Nanobody replacements against a DUF2829 domain-containing protein

Target sequence: MSLTYEEALEACKNGVNITRPTWPTGQYITWNTDVSEFHPAPSIDFVDQAGDQMSFVPADFDELADDWVEYTA

Starting nanobody, numbered sequentially along the chain: QVQLVESGGGLVQAGGSLRLSCAASGRTLSDYILGWFRQAPGKEREFVAVVYPNGGRADYAHSVKGRFTISRDNAKNTVYLQMNSLKPEDTAVYYCAVFPPPGYSGRERYWGQGTQVTVSS

Co-folded model of the target and the binder:
């Protein structure tokens, strides 16, 4: 149920969208495998409430968190 | 531009308490993640605590959990750190920090000038 950051990344790479209870509803991280000239390798992406998708850049406290959960719309 | 002013540091005996404050000016921080980091001599700056905008939820470093409490007062544009049961290893310069909303938090951050906390044995 609750995951560490490392476990959350692994679940994310297996196709499970992931969030934290501290994040506003509609925000999550997802695994992006759409490689192109502008996206040269798979990445963990952040998706905001508007549906905009960008590379996820965690802070120290995100990496230390153990409350990561599956995102369910 | 955000301007951050820390206060409340000082010298205290082990087992004592201090309350740090950080007042922000130049912009409203109600949507931001607010926090405290610290740096002891010869060590890298380390995470202490953050408080989130929605519901006032917080994250703490393991070393301070149960002893420190972070809180915020959005009306005063201020974040606080209540430090109880202080230990000599808590001795450091404490920095107020402001982070972008969740998901963006690692992209940029703003720092105060720091306030010295010294815990004597």
């Amino acid at each position: 149920m609750s995951l560490t950051y490392e476990e959350a990344l692994e679940a994310c790479k297996n196709g499970v969208n992931i969030t934290r209870p501290t994040w506003p509803t509609g925000q999550y991280i997802t695994w992006n495998t759409d490689v192109s000239e502008f996206h040269p390798a798979p990445s963990i992406d952040f998706v905001d409430q508007a549906g905009d998708q960008m590379s996820f850049v965690p802070a120290d406290f995100d990496e230390l968190a153990d409350d990561w959960v599956e995102y369910t719309a | 531009q955000v301007q951050l002013v820390e206060s409340g540091g000082g010298l205290v005996q082990a087992g004592g308490s201090l309350r740090l404050s950080c007042a922000a000016s130049g912009r409203t921080l109600s949507d931001y993640i607010l926090g405290w980091f610290r740096q002891a001599p010869g060590k890298e700056r380390e995470f202490v605590a953050v408080v989130y905008p929605n519901g006032g939820r917080a994250d703490y470093a393991h070393s301070v959990k149960g002893r420190f409490t972070i809180s915020r007062d959005n009306a005063k544009n201020t974040v606080y750190l209540q430090m109880n049961s202080l230990k000599p290893e808590d001795t450091a310069v404490y920095y107020c920090a402001v982070f972008p909303p969740p998901g963006y938090s690692g992209r940029e951050r703003y720092w105060g000038q720091g306030t010295q906390v010294t815990v004597s044995s």

Nothing was measured in the lab: every structure is a prediction, and each effect was judged from the computed interface.

The first candidate was Y104Q, in CDR3. The tyrosine had rested against target F46 and M54 and hydrogen-bonded to target D48. Predicted affinity increased greatly, and this became the working design. Glutamine kept the M54 contact and bonded to the backbone of target S55, which binder R107 stopped doing. Binder G103 and S105 gained backbone hydrogen bonds with target V57, so the slimmer side chain may have let the loop settle closer.

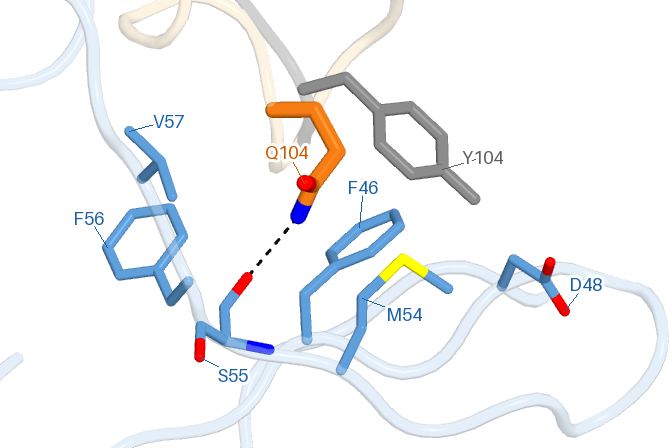
Y104Q near target F46, D48, M54, S55 and V57, with the old side chain gray, the new one orange and target residues blue. In every panel, a dashed line is a polar contact in that particular model; the text goes by what most predictions agree on, which may be fewer bonds.

In N54G+S105A, the CDR2 asparagine had only grazed target P24, while the serine had touched target F61 and shared a backbone bond with V57. The pair was predicted to be harmless, but brought no gain and was not kept. Glycine made no lasting contact, and alanine preserved both of serine's, suggesting that the hydroxyl was dispensable.

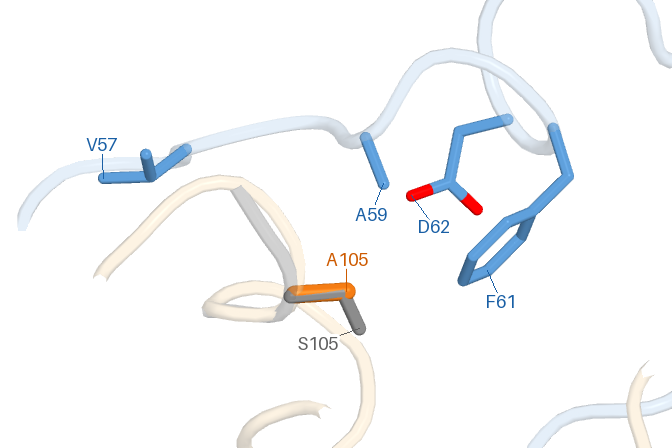
S105A beside target V57, A59, F61 and D62.

Q104M+R107M replaced the glutamine that met target M54 and S55, and an arginine lying against target V57. It came out far behind in the prediction. The methionines still touched M54 and V57, but the S55 hydrogen bond was gone. Methionine cannot donate that bond, a plausible cause, although the arginine's charge was removed too.

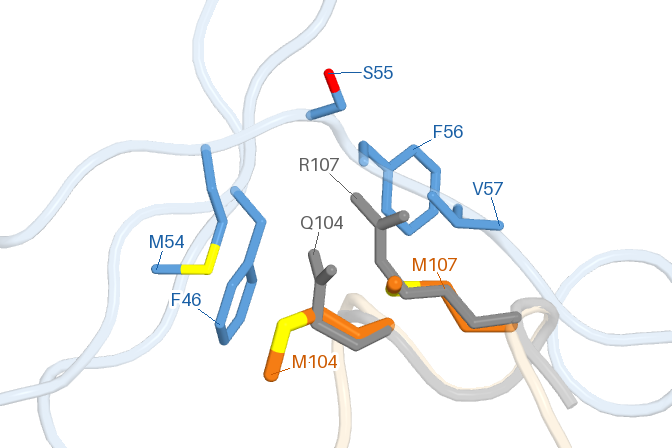
Q104M+R107M with target F46, M54, S55 and V57.

Next came P102V+G103Y. The proline had sat against target W23 and P24, and the glycine's backbone had bonded to target V57. By the model, this candidate was much less likely to bind, and it could not be placed reliably. Proline restricts a backbone while glycine permits unusual angles, so losing either could have reshaped CDR3.

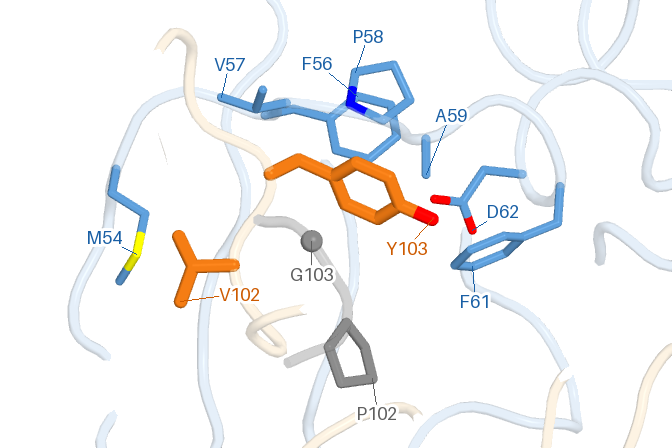
P102V+G103Y laid onto the earlier design's pose, near target F56, V57, P58 and F61.

Y52N+P102D changed the same proline along with a CDR2 tyrosine that hydrogen-bonded to target R20 and touched T22 and F61. The result was a large predicted loss, with no dependable binding geometry. Both rings gave way to small polar groups, which probably suited the target's aromatic surface poorly, but their effects could not be separated.

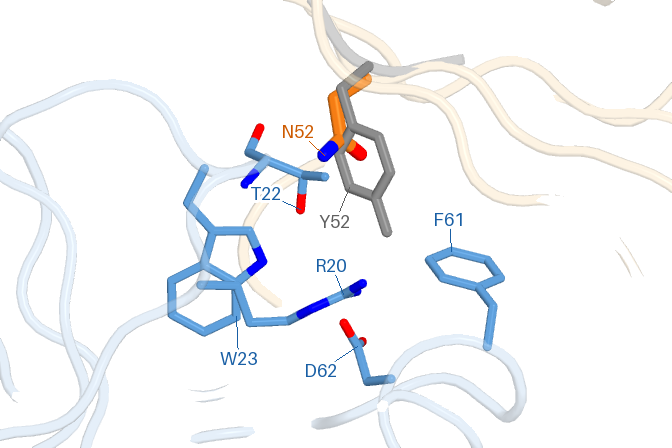
Y52N overlaid on the earlier design's pose, with target R20, T22, W23 and F61.

Y52F+G103K removed the hydroxyl from the tyrosine bonded to target R20 and added a long, charged side chain to the glycine paired with target V57. Predicted affinity decreased sharply, and the model found no convincing placement. Phenylalanine cannot make the side-chain hydrogen bond, and lysine may have crowded the loop; either could have been enough.

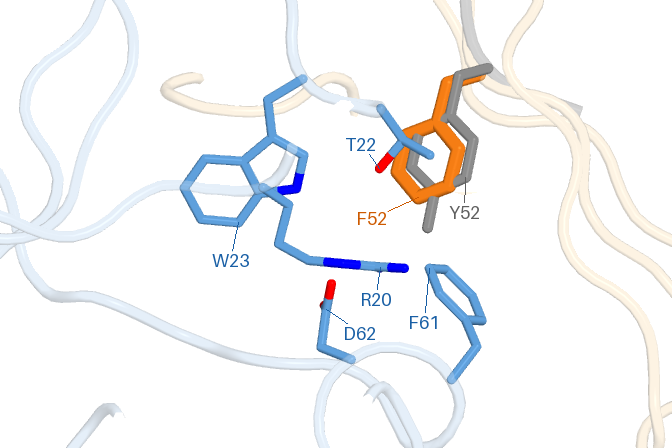
Y52F on the earlier design's pose, beside target R20, T22, W23 and F61.

I33V shortened a CDR1 side chain that touched target F61. The prediction was essentially unchanged, and the working design kept isoleucine. Valine still reached F61, so the extra carbon apparently contributed little.

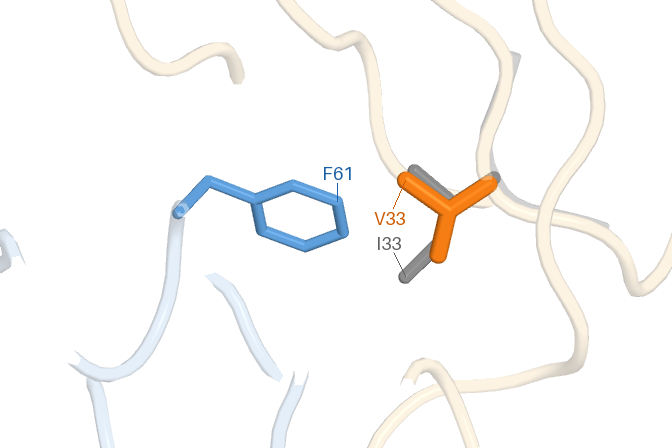
I33V next to target F61.

G103S+R107W altered two residues that met target V57, the glycine through its backbone and the arginine by lying against it. The combination was predicted to be very harmful and yielded no trustworthy complex. Even serine might have been too much at 103, though the bulky tryptophan was another possible cause.

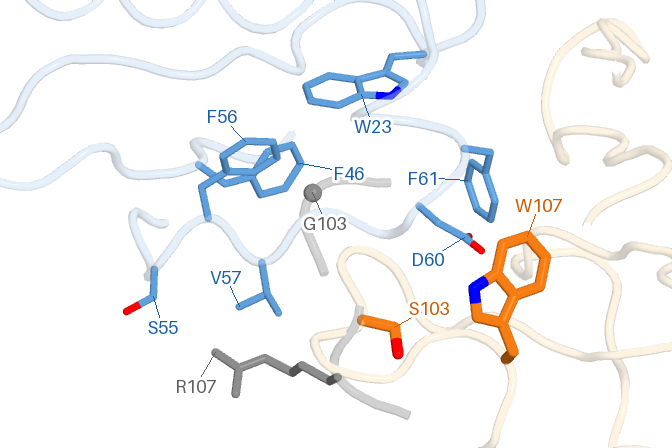
G103S+R107W superimposed on the earlier design's pose, among target W23, F46, S55, V57 and D60.

In V50L+Q104H, the CDR2 valine had contacted target F61, and the glutamine target M54 and S55. This candidate fell far behind in the prediction, its position on the target uncertain. Leucine may have overfilled the space beside F61, or the stiffer histidine may have missed the S55 backbone.

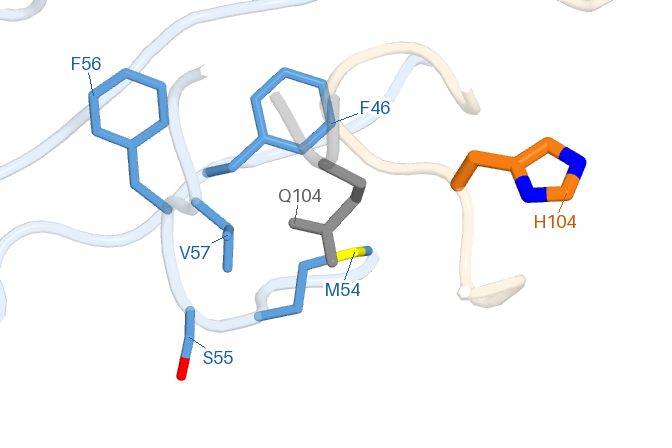
Q104H laid onto the earlier design's pose, near target F46, M54, S55 and V57.

R57F+P102Y put aromatic rings at two sites. The CDR2 arginine had touched target P21 and T22 and bonded to the P21 backbone, and the proline had met target W23 and P24. A large predicted loss followed. Phenylalanine retained only T22, while tyrosine kept both of proline's partners. Touching those residues was evidently not sufficient, perhaps because proline also held the loop in shape.

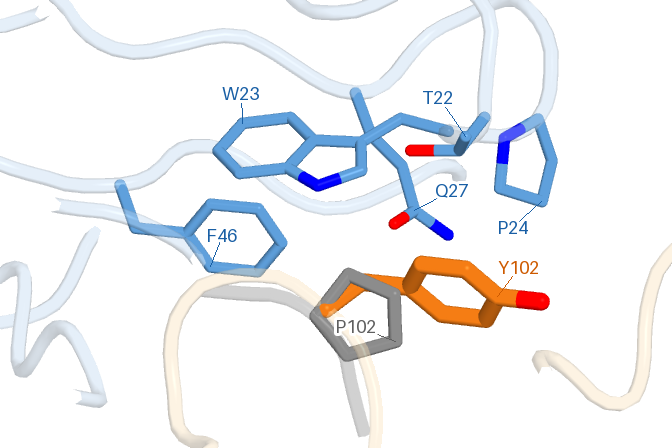
P102Y with target T22, W23, P24, Q27 and F46.

P101G+S105A paired the replacement of a proline that had no lasting target contact with that of the serine beside target V57 and F61. The model rated it more likely to bind, and it became the working design. Glycine stayed clear of the target and alanine kept serine's contacts, so the contacts did not explain the gain. Added flexibility at 101 may have eased the loop's fit, but neither replacement was tested alone.

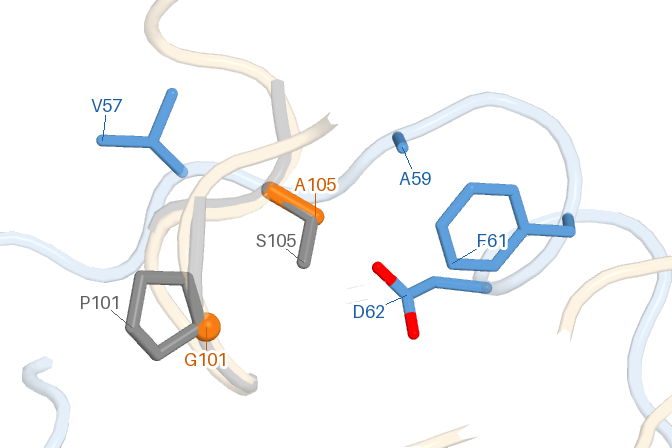
P101G+S105A, shown with target V57, A59, F61 and D62.

Q104Y+R109Y restored the original tyrosine in place of the glutamine bonded to target S55, and replaced an arginine that formed a salt bridge with target D60. Predicted affinity decreased. Y104 touched target F46 and M54 without the S55 bond, Y109 made no persistent contact, and binder N54 lost touch with target P24. Giving up the hydrogen bond and the salt bridge probably outweighed the added aromatic contact.

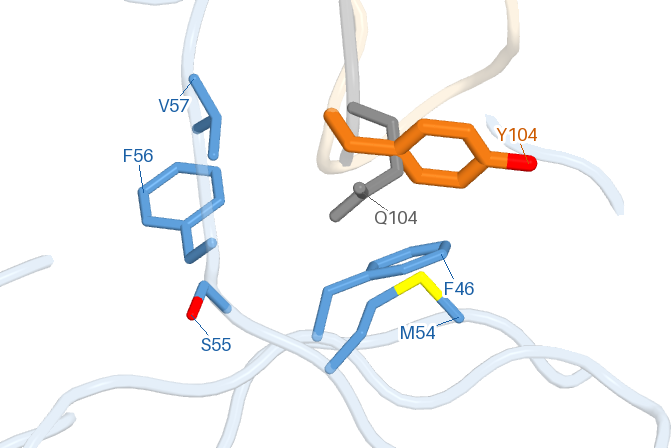
Q104Y beside target F46, M54, S55 and V57.

G103E changed only the glycine whose backbone bonded to target V57. It was predicted to be strongly harmful, leaving no reliable placement. Alongside the earlier candidates carrying tyrosine, lysine or serine here, this suggested that the site lacked room for a side chain or needed glycine's backbone angles.

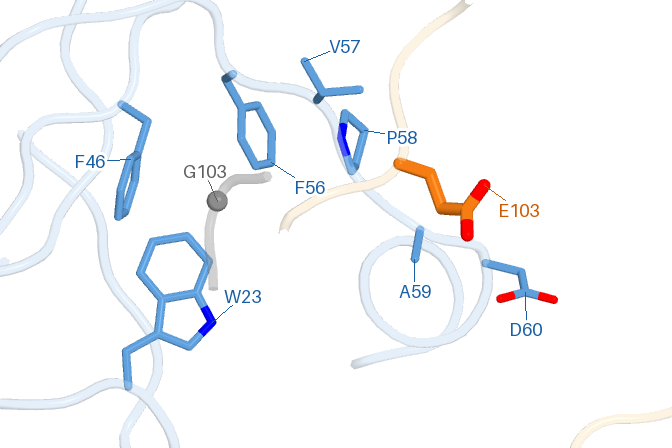
G103E overlaid on the earlier design's pose, near target W23, F46, F56, V57 and D60.

V50K replaced the valine against target F61. The candidate was far less likely to bind, by the model, which could not settle on a complex. A long, charged side chain was probably a poor fit for a snug, nonpolar spot beside the ring.

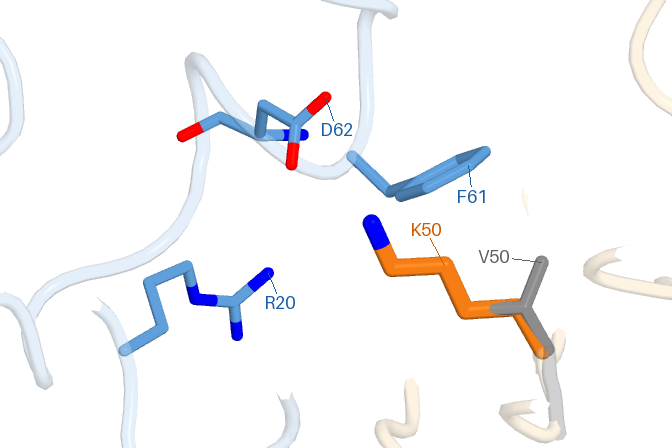
V50K on the earlier design's pose, with target R20, F61 and D62.

I33V+P102S combined changes to the isoleucine touching target F61 and the proline touching target W23. It came out well behind in the prediction, by a large margin. Valine held on to F61, and serine met target W23 and F46 and hydrogen-bonded to Q27. Since I33V alone had been neutral in an earlier design, P102S was the likelier cause, its new contacts perhaps failing to make up for proline's rigidity.

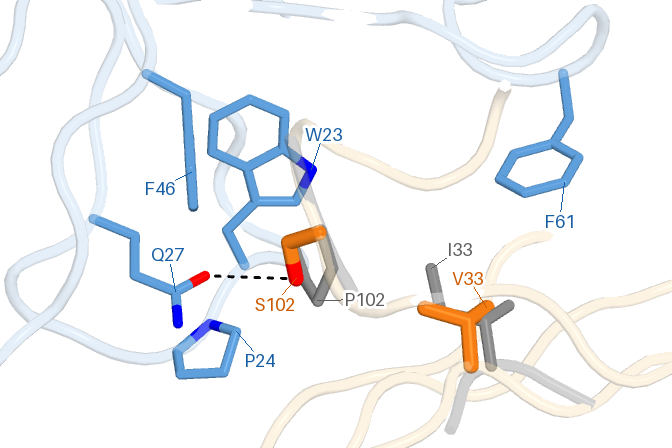
I33V+P102S with target W23, P24, Q27, F46 and F61.

R57A+E108Y replaced the arginine lying along target P21 and T22 and a CDR3 glutamate with no regular target contact. This was a predicted gain, and both replacements entered the working design. Alanine touched only T22, tyrosine made no stable contact, and binder Y52 lost its contact with target F61. These changes offered no clear explanation, and neither replacement could be credited alone.

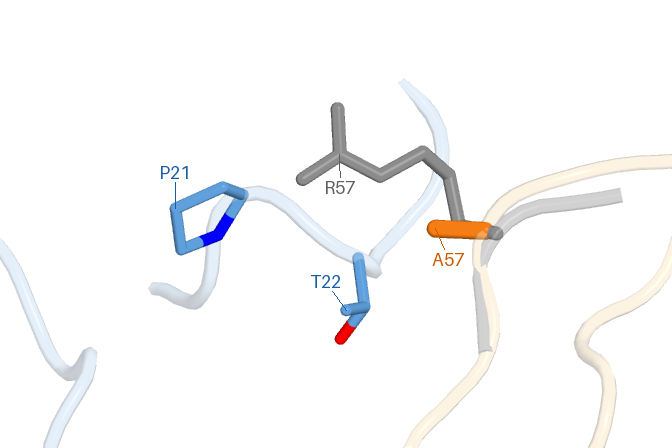
R57A beside target P21 and T22.

V50P+A57T changed the valine against target F61 and the new alanine against target T22. Predicted affinity dropped steeply, and no credible arrangement emerged. Proline lacks a backbone hydrogen-bond donor and may have distorted the strand carrying position 50, although threonine could also have contributed.

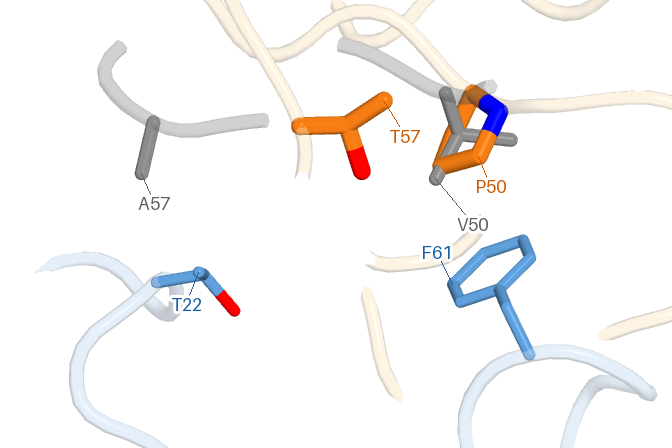
V50P+A57T laid onto the earlier design's pose, with target T22 and F61.

A58V+Q104L replaced an alanine that just brushed target T22 and the glutamine at target M54 and S55. The prediction put it far behind the working design. Valine made no lasting contact, while leucine touched target F46 and M54 but lost the S55 bond. Binder F47 gained contacts with target D60 and L64, and Y52 regained F61. However, binder A57 left target T22, D59 moved away from the like-charged target D67, and G103 lost its bond with target V57. The extra packing apparently did not make up for the missing hydrogen bonds, though the valine's part was unresolved.

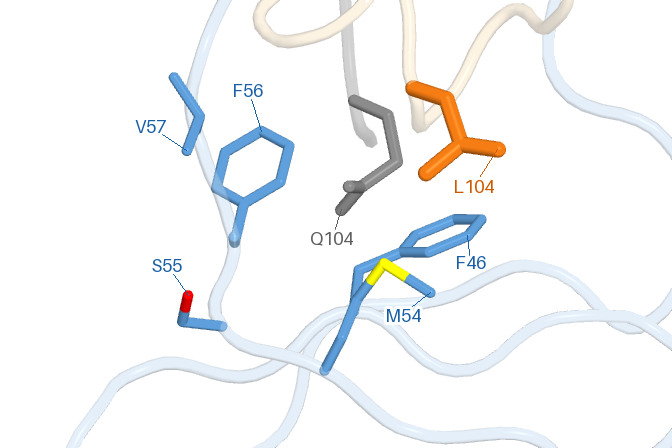
Q104L near target F46, M54, S55 and V57.

The best design overall carried R57A+P101G+Y104Q+S105A+E108Y. It had a confidently modelled interface and was predicted to be much more likely to bind than the starting nanobody.

Final sequence: QVQLVESGGGLVQAGGSLRLSCAASGRTLSDYILGWFRQAPGKEREFVAVVYPNGGAADYAHSVKGRFTISRDNAKNTVYLQMNSLKPEDTAVYYCAVFPGPGQAGRYRYWGQGTQVTVSS

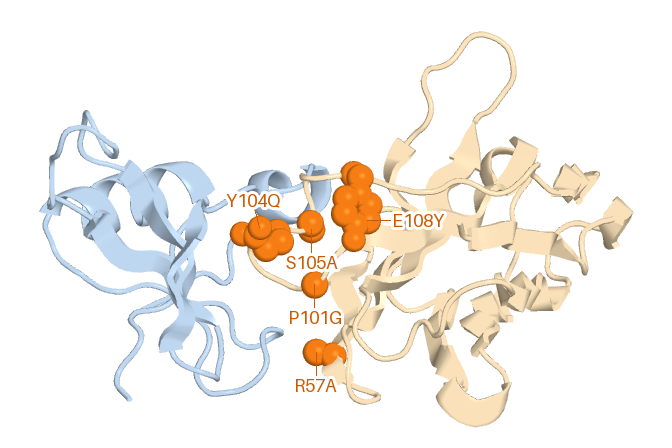
The final complex, with the target pale blue, the binder pale orange and side chains that differ from the start as orange spheres.

The predictions favored a CDR3 lying close along the target, with backbone hydrogen bonds from binder positions 103, 105 and 106 to target V57. They preferred glycine at 103, proline at 102 against target W23, and glutamine at 104, which reached the target S55 backbone. Every candidate that replaced one of these three fell behind, even when it added contacts, although most carried a second replacement.

Target F61 was met by nonpolar side chains: binder I33, F47, V50, F99 and A105. Valine also served at 33, whereas position 50 was best left as a compact valine, with lysine especially to be avoided. The favored design also kept binder Y52 and D59 bonded to target R20, R107 against target V57, and R109 paired with target D60, though none was tested alone. The predictions left the most room for change at lightly engaged or noncontacting binder positions such as 54, 57, 101 and 108, and argued against trading the loop's shape and hydrogen bonds for more hydrophobic bulk.